Designing an antibody Fv against a Pedobacter acyl carrier protein

The target is an acyl carrier protein from Pedobacter: MPELNNTEIIELLRAKIADHVKIEIDQVDPARNLDEIGLSSLQAVIISGELEDVLEVEIDPMIMFENKTINEVAEKIMQLTNG

The starting Fv, with its heavy chain (HC) and light chain (LC) each numbered sequentially: VH: DVQLQESGPSLVKPSQTLSLTCSVTGDLLRVRYLSWIRKFPGNRLEYMGYVEYNGNAYYNPSLKSRISITRDTSKNQYYLDLNSVTTEDTATYYCANIWLEYWGQGTLVTVSA VL: DIVLTQSPATLSVTPGNSVSLSCRASQSIDDVLHWYQQKSHESPRLLIKANSIRLSGIPSRFSGSGSGTDFTLSINSVETEDFGMYFCQQVKQYPYTFGGGTKLEIK

Folding the sequences together gives this model.
């Protein structure tokens, strides 16, 4: 699981967000601004922790506030796993 | 598991630079952001800042241009430099990950003439 | 900066009794608050993240509650190993800030 590609990370993010916000996954557009999706600060921190468990890499709890879209979050996560 | 350990001098003179090292061993992916925290006499904790594995850093505005947090990825070491210290910088200094879940043991630095 | 005010500064308790430690934020932090324990000569230990999520290995006698600006760490049936300092921390926004601490000591 720690070596997911960019597409797999995007899909993982979409699934986690859809589950926590209680919307259908096809409504989670990876290019849309995250602040428009209705994610609370608490949900964002919880999802960050869940991603750490799946990916086995440290993820900043602020990652979803420091990036505008799921695409940008996935790109950042890819960067964290390199090295 | 991952282990963090601080090292450096225990005594620094006023106006000098305080320089500390944090060595990270074990599961390195558990530490992609290295934070420095200090605890003053009287038990006040201050979050000083962090550096990301890629070299990007964040610094507490209260420390402004006095602080530099850097890393050497080939050694898995992270560094704290605090310039122009005064006796008010006397504290126990800790390194930790960004969630503050994994901590080093801490090192007491006394700033005294 | 978000100011966290912890009270009381010192709490004396006989082992077996229960206690509550208060942390009050200067503004809403959306429950993004952590609780730490620090015993003498040890590094801080994360007990509870995000107000209510107890870390693995933390005894169930520790629990977090509250919301918005008012938070409580509860310790049911205090044990002798629980004495030490307790800190709250907000991670809603940088710079992260800590409360001034509550010292839990034997009565």
């Amino acid at each position: 699981m720690p070596e997911l590609n960019n597409t797999e990370i995007i899909e993982l993010l979409r699934a986690k967000i859809a589950d926590h916000v209680k919307i259908e996954i096809d409504q989670v557009d990876p290019a849309r601004n995250l602040d428009e999706i209705g994610l609370s600060s608490l949900q964002a921190v919880i999802i960050s922790g869940e991603l750490e468990d799946v990916l086995e890499v440290e993820i900043d709890p602020m990652i979803m506030f420091e990036n505008k879209t799921i695409n940008e979050v996935a790109e950042k996560i890819m960067q964290l796993t390199n090295g | 598991d991952v282990q963090l350990q601080e090292s450096g001098p225990s005594l620094v003179k006023p106006s000098q630079t305080l320089s500390l090292t944090c060595s990270v061993t074990g599961d390195l992916l558990r530490v992609r952001y290295l934070s420095w925290i200090r605890k003053f006499p009287g038990n006040r904790l201050e979050y000083m800042g962090y550096v990301e594995y890629n070299g990007n850093a964040y610094y507490n505005p209260s420390l402004k241009s006095r602080i530099s947090i850097t890393r050497d990825t080939s050694k898995n070491q992270y560094y704290l430099d605090l310039n122009s210290v005064t006796t008010e910088d006397t504290a126990t200094y800790y390194c930790a990950n960004i969630w503050l879940e994994y901590w080093g043991q801490g090192t007491l630095v006394t700033v005294s003439a | 900066d978000i100011v966290l005010t912890q009270s009381p500064a010192t709490l004396s308790v006989t082992p077996g009794n229960s206690v509550s430690l208060s942390c009050r934020a200067s503004q809403s932090i959306d429950d993004v608050l952590h609780w730490y324990q620090q015993k003498s000569h040890e590094s801080p230990r994360l007990l509870i993240k995000a107000n209510s999520i107890r870390l693995s290995g933390i005894p169930s006698r520790f629990s977090g509650s509250g919301s918005g600006t008012d938070f409580t760490l509860s310790i049911n049936s205090v044990e002798t190993e629980d004495f030490g300092m307790y800190f709250c921390q907000q991670v809603k926004q940088y710079p992260y800030t800590f409360g001034g601490g509550t010292k839990l000591e034997i009565k």

Every structure and outcome here reflects a computed view of the interface, not a laboratory measurement.

Problem: Round 1 pairs HC Leu29→Ile with LC Tyr94→Ala. The leucine rests on target Val57 and shares a backbone hydrogen bond with target Glu58, while the tyrosine lies against target Met62. How does the design fare?

Solution: It is expected to be a much weaker binder, and the model cannot place it reliably. Branching near the backbone or losing the aromatic ring could be responsible. The starting design remains the parent sequence.

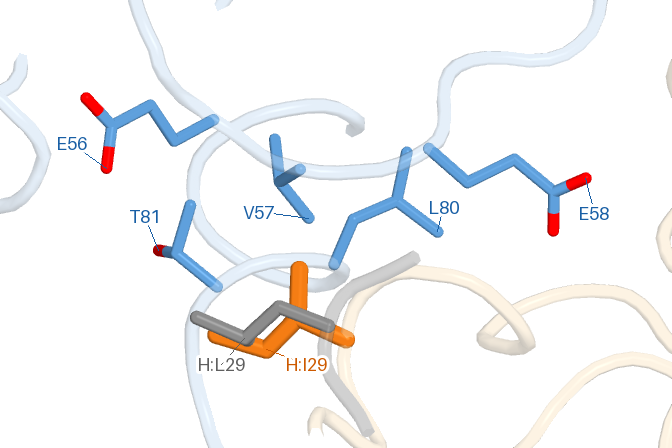
HC Leu29→Ile is overlaid on the parent pose near target Val57 and Glu58, with the old side chain gray, the new one orange and target residues blue. The close-ups each come from a single predicted structure, whose polar contacts are dashed; the text goes by what most predictions agree on, which may be fewer bonds.

Problem: HC Arg30 grazes target Glu52, Glu56 and Glu58. HC Arg32 contacts target Val57 and hydrogen-bonds to target Glu58 and the Leu80 backbone. What follows from HC Arg30→His with HC Arg32→Lys?

Solution: The pair is predicted to be severely damaging, with no dependable pose. Lysine keeps the charge but may not reproduce arginine's hydrogen bonding, although the histidine could also be at fault.

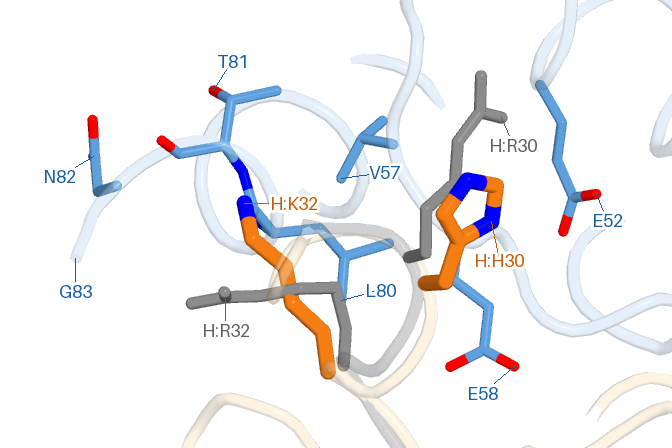
HC Arg30→His and Arg32→Lys are overlaid on the parent pose near target Val57, Glu58 and Leu80.

Problem: Round 3 tries HC Tyr53→Trp and LC Asp30→Ile. The old residues touch and hydrogen-bond to the target's Gly83 backbone and Ser41, respectively. What do more hydrophobic side chains do here?

Solution: By the model, binding becomes far less likely. No convincing complex emerges, perhaps because a hydroxyl and a carboxylate suited to these polar partners disappear together.

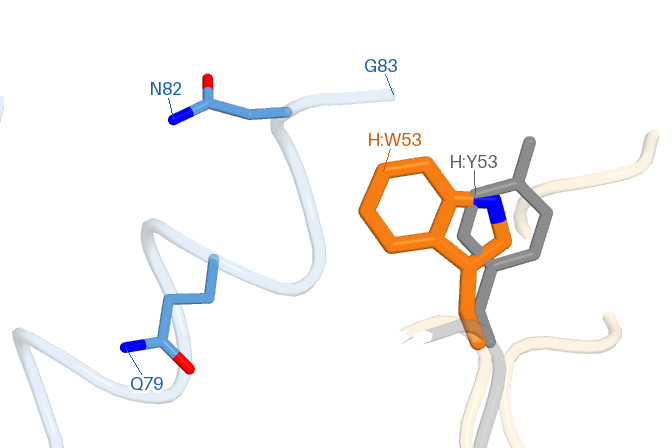
HC Tyr53→Trp appears with target Gln79, Asn82 and Gly83.

Problem: HC Val31 only brushes target Glu58, whereas HC Asn97 presses against it and forms a hydrogen bond. What is the effect of HC Val31→Tyr plus HC Asn97→Ala?

Solution: A much weaker binder is expected, and its placement is uncertain. Alanine cannot supply the amide's hydrogen bond, and tyrosine may crowd the loop, but their effects cannot be separated.

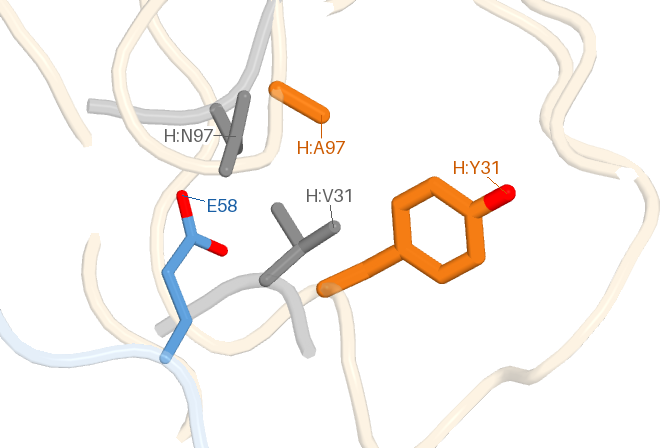
HC Val31→Tyr and Asn97→Ala are shown with target Glu58.

Problem: LC Asp31 sits against target Leu42. How does removing its side chain through LC Asp31→Gly affect the design?

Solution: The mutation is predicted to be advantageous and enters the parent sequence. Glycine hardly reaches target Leu42, but LC Val91 now meets target Pro61, and LC Lys92 gains a hydrogen bond to target Ser41 as LC Asp30 loses one. The benefit may come from this resettling of neighbours more than from glycine's own contact.

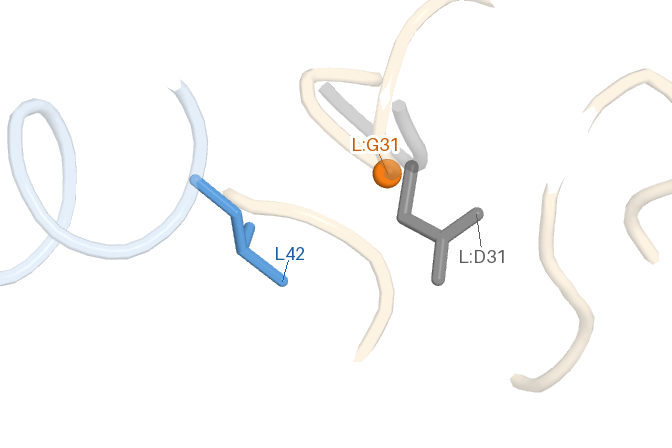
LC Asp31→Gly is shown beside target Leu42.

Problem: HC Trp99 lies across target Val45, Ser48, Gly49, Glu52 and Pro61, hydrogen-bonding to target Glu52 and the Ile59 backbone. What happens with HC Trp99→Val?

Solution: The variant is far less likely to bind, by the model, which finds no reliable pose. Valine is probably too small to cover this helix face, and it has no ring NH to donate.

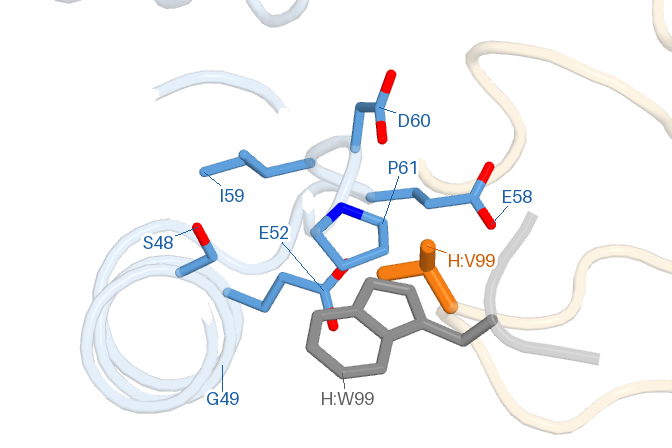
HC Trp99→Val is overlaid on the parent pose among target Ser48, Gly49, Glu52 and Pro61.

Problem: Round 7 makes HC Ile98→Pro. The isoleucine touches target Glu58, Asp60 and Pro61, and its backbone hydrogen-bonds to that glutamate. How does proline compare?

Solution: It is predicted to be highly damaging, leaving no trustworthy pose. Proline lacks a backbone NH and restricts the loop, so it plausibly disrupts both the bond and the fit.

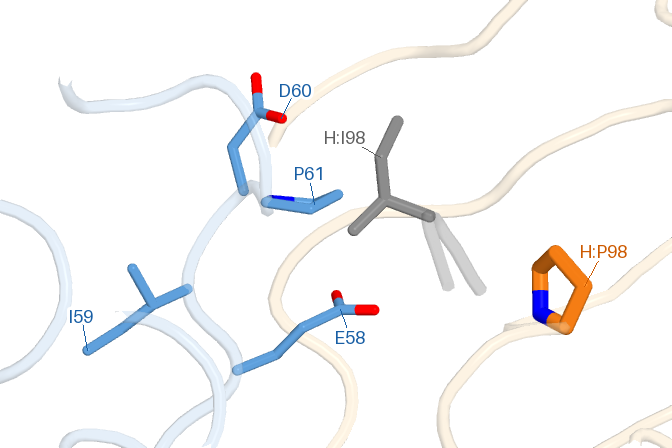
HC Ile98→Pro is overlaid on the parent pose beside target Glu58, Asp60 and Pro61.

Problem: LC Tyr94 leans on target Met62. What does LC Tyr94→Phe, which removes only the hydroxyl, do?

Solution: The design is expected to be a much weaker binder. Phenylalanine keeps no stable contact, LC Asp30 loses its bonds to the target's Ser41 and Leu42 backbone, and LC Val91 leaves target Pro61, although HC Tyr33 gains a bond to the target's Asp60 backbone. The hydroxyl, also missing in round 1, may help position the light chain.

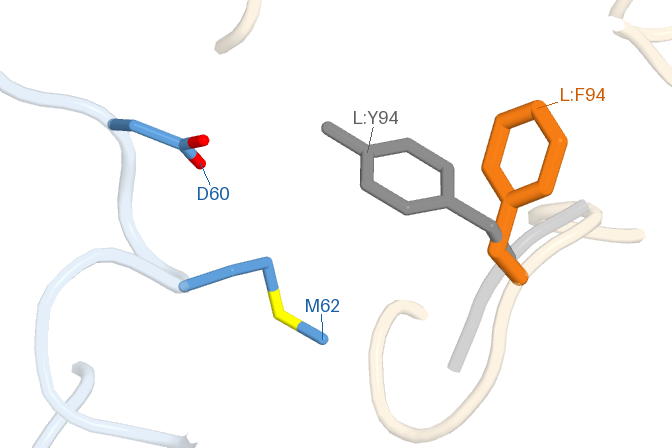
LC Tyr94→Phe appears with target Asp60 and Met62.

Problem: Round 9 combines LC Asp30→Leu and LC Val91→Met. The aspartate hydrogen-bonds to the backbone of target Ser41 and Leu42, and the valine touches target Pro61 and Met62. Which way does the prediction move?

Solution: The model rates binding as less likely. Leucine only skims its neighbours, methionine retains just target Pro61, and LC Lys92 leaves target Ser41, while LC Tyr94 gains a bond to target Asp60. A carboxylate probably suits the exposed backbone at this helix start better than leucine, though methionine may share the blame.

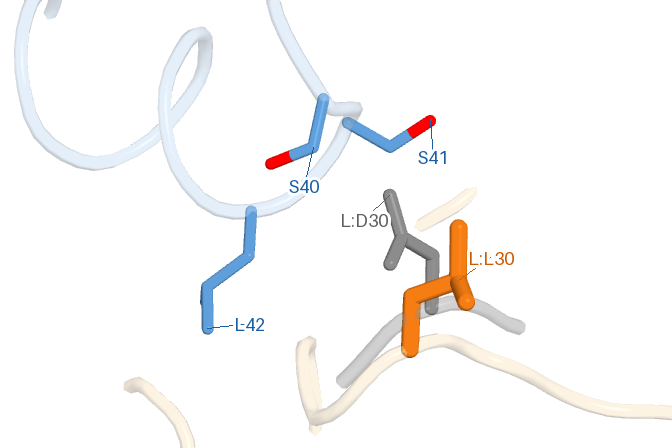
LC Asp30→Leu is shown with target Ser40, Ser41 and Leu42.

Problem: LC Gln93 makes only glancing contact with target Met62. What comes of LC Gln93→Phe?

Solution: A weaker binder is expected. The ring finds no lasting partner, HC Ile98 and LC Val91 lose target Pro61, and LC Lys92 loses its bond to target Ser41. The mutation seems to disturb the loop without adding anything.

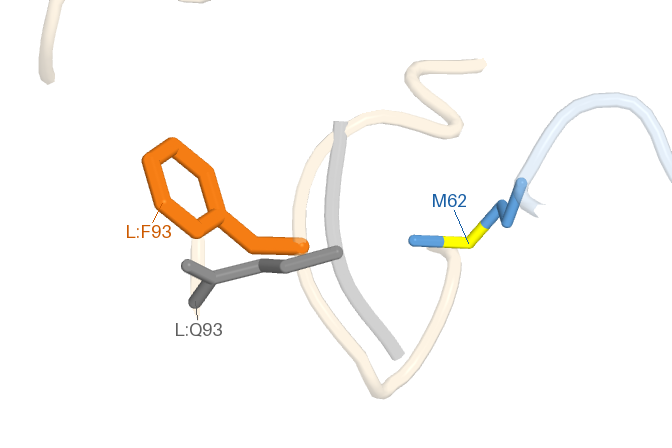
LC Gln93→Phe is drawn with target Met62.

Problem: Round 11 changes HC Val31→Leu alone, at a position that scarcely meets target Glu58. How is this conservative swap received?

Solution: It is predicted to be very damaging. Leucine's own contact stays marginal, but the backbone bond with target Glu58 shifts from HC Leu29 to HC Arg30. HC Leu29 and Arg32 also lose packing against target Val57 and Glu58, respectively. Despite new bonds from LC Tyr94 and Tyr96 to target Asp60, valine appears to matter for aligning this loop.

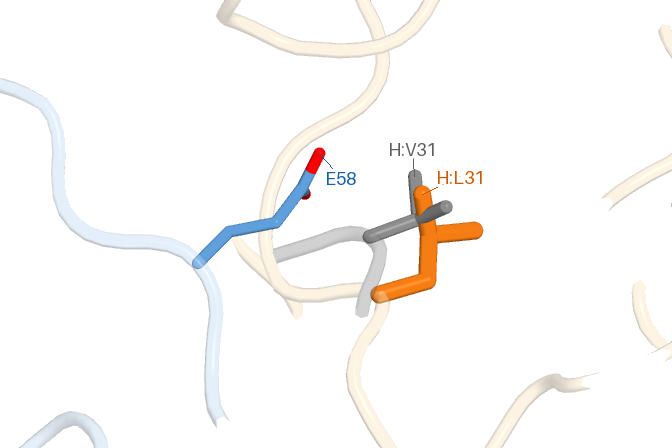
HC Val31→Leu is shown near target Glu58.

Problem: HC Ile98→Val trims one carbon from the residue lying against target Glu58, Asp60 and Pro61. What is the result?

Solution: Binding is much less likely, by the model. Valine keeps the same partners and backbone bond. Elsewhere, LC Val91 leaves target Pro61, LC Lys92 loses its bond to target Ser41, and HC Leu29 picks up target Met1. These shifts do not readily explain so large a drop.

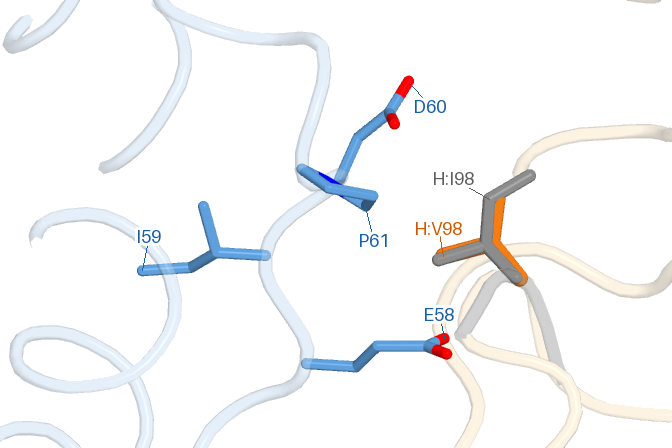
HC Ile98→Val appears beside target Glu58, Asp60 and Pro61.

Problem: LC Asn51 has no consistent target contact, while LC Lys92 touches and hydrogen-bonds to target Ser41. How do LC Asn51→Leu and LC Lys92→Leu fare together?

Solution: The design is expected to be a stronger binder, and both mutations join the parent sequence. LC Leu51 settles against target Leu42, LC Leu92 only grazes target Ser41 and Met62, and LC Val91 leaves target Pro61. The new hydrophobic contact may outweigh the lost bond, but neither mutation is tested alone.

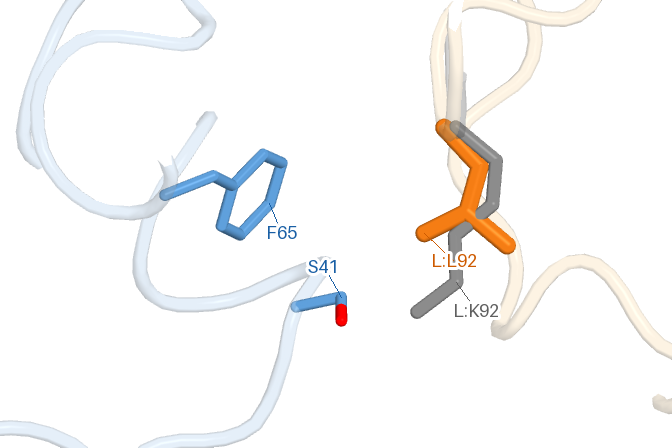
LC Lys92→Leu is shown with target Ser41 and Phe65.

Problem: LC Gly31 lightly brushes target Leu42. What does restoring the original residue through LC Gly31→Asp do now?

Solution: It is predicted to be tolerated, with essentially no change, and the parent sequence keeps glycine. Aspartate also just brushes target Leu42, LC Val32 loses that contact, and LC Asp30 gains a bond to target Ser41. Glycine's earlier advantage apparently depends on the surrounding residues.

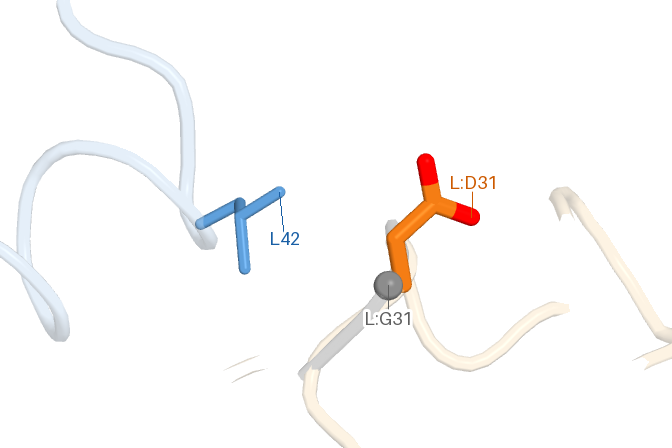
LC Gly31→Asp is drawn beside target Leu42.

Problem: Round 15 joins HC Glu101→Ser with LC Tyr96→Arg. The glutamate has no regular target partner, and the tyrosine skims target Asp60, Pro61 and Met62. What does this shift in charge bring?

Solution: The model finds the design more likely to bind, so the parent sequence takes both mutations. LC Arg96 forms a salt bridge with target Asp60, HC Glu52 gains a hydrogen bond to target Gln79, and HC Ser101 stays out of steady contact. The salt bridge is a plausible cause, though shedding a negative charge may also suit this acidic target.

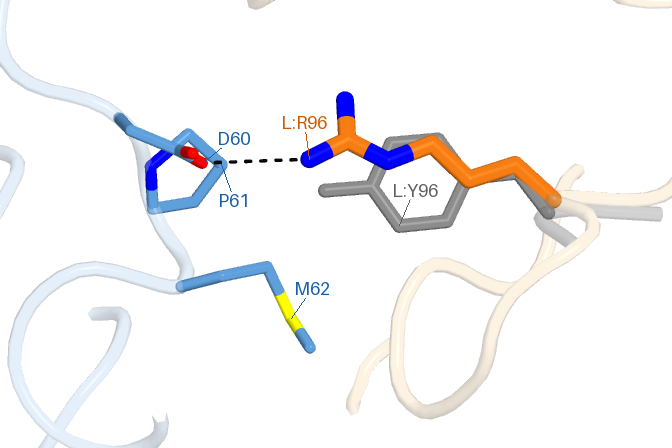
LC Tyr96→Arg appears with target Asp60, Pro61 and Met62.

Problem: HC Arg32 touches target Val57, Glu58 and Leu80 and bonds to the Leu80 backbone. HC Ile98 contacts target Glu58 and Asp60. Both bond to that glutamate through their own backbones. What follows from HC Arg32→Tyr with HC Ile98→Gly?

Solution: A far weaker binder is expected. The backbone bonds to target Glu58 survive, and HC Trp99 adds one, but the mutated pair now packs only against target Leu80. HC Tyr33, Glu52 and Tyr53 lose interactions with target Leu80, Gln79 and Gly83, respectively. Backbone bonds seem insufficient without well-fitted side chains around them.

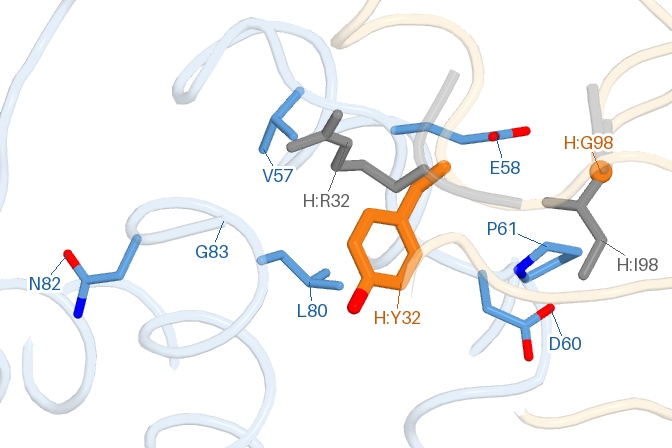
HC Arg32→Tyr and Ile98→Gly are shown among target Val57, Glu58, Asp60 and Leu80.

Problem: HC Tyr33 lies against target Glu58, Asp60 and Leu80, with a backbone bond to the glutamate. How does HC Tyr33→Ser compare?

Solution: The mutation is predicted to be damaging. Serine keeps the bond but not the packing. HC Glu52 loses its bond to target Gln79 and comes near target Asp60 and Glu66, and HC Arg32 loses its bond to target Leu80, though HC Ile98 regains target Pro61. The ring probably fills space and keeps like charges apart.

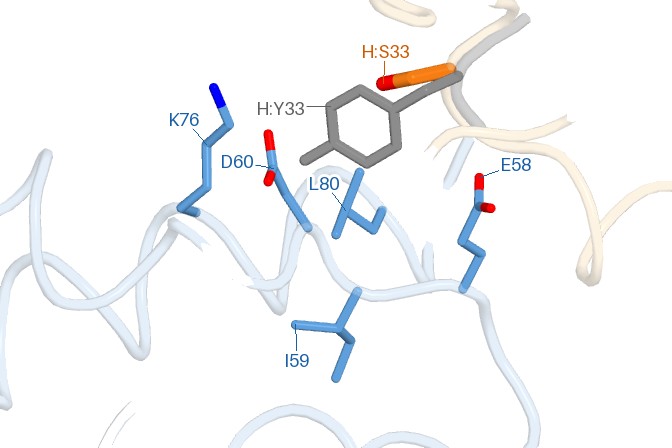
HC Tyr33→Ser appears with target Glu58, Asp60, Lys76 and Leu80.

Problem: HC Tyr33 and Ile98 both rest on target Glu58 and Asp60. What happens with HC Tyr33→Arg and HC Ile98→Tyr?

Solution: By the model, the variant is far less likely to bind and has no credible pose. Arginine complements these acids in charge, but the two new shapes may not fit together. The parent sequence stands.

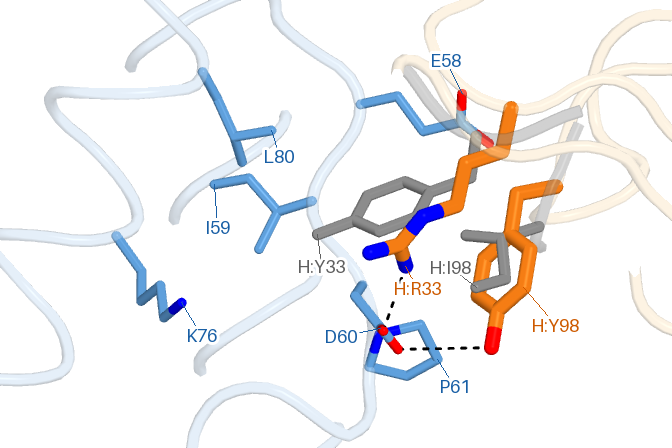
HC Tyr33→Arg and Ile98→Tyr are drawn with target Glu58, Asp60, Pro61 and Leu80.

The best design carries HC Glu101→Ser and LC Asp31→Gly, Asn51→Leu, Lys92→Leu and Tyr96→Arg. Its interface is modelled with confidence, and it is expected to be a much stronger binder than the start.

Its sequence is: VH: DVQLQESGPSLVKPSQTLSLTCSVTGDLLRVRYLSWIRKFPGNRLEYMGYVEYNGNAYYNPSLKSRISITRDTSKNQYYLDLNSVTTEDTATYYCANIWLSYWGQGTLVTVSA VL: DIVLTQSPATLSVTPGNSVSLSCRASQSIDGVLHWYQQKSHESPRLLIKALSIRLSGIPSRFSGSGSGTDFTLSINSVETEDFGMYFCQQVLQYPRTFGGGTKLEIK

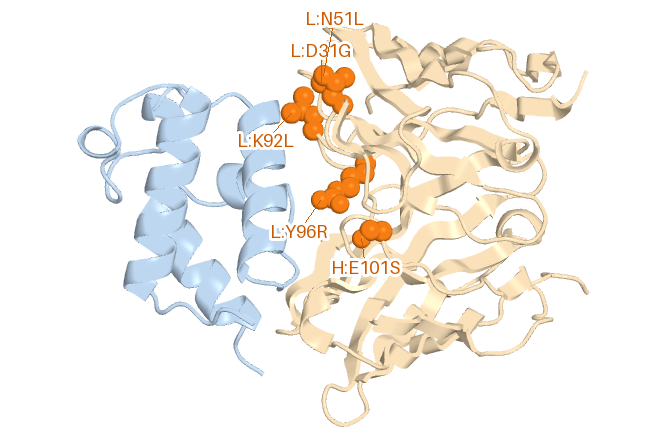
The whole complex shows the target in pale blue and the binder in pale orange, with side chains that differ from the start as orange spheres.

Against this target, the predictions favor preserving the heavy-chain grip around target Glu58, which hydrogen-bonds with the backbones of HC Leu29, Arg32, Tyr33 and Ile98 and the amide of HC Asn97. Single mutations support a large aromatic at HC 99, a ring at HC 33, isoleucine at HC 98 and valine at HC 31. At the target's C-terminal end, HC Glu52 pairs with target Lys76 and HC Tyr53 meets target Gly83, though neither is tested alone.

The light chain offers more room for change. There the predictions favor a positive side chain at LC 96 facing target Asp60 and a hydrophobic one at LC 51 facing target Leu42, with the caveat that each arrives alongside another mutation. They also favor keeping LC Tyr94 with its hydroxyl, LC Gln93 and probably LC Asp30. They disfavor shrinking the central aromatics, putting proline where the backbone donates a hydrogen bond, and even conservative swaps at HC 31 and HC 98.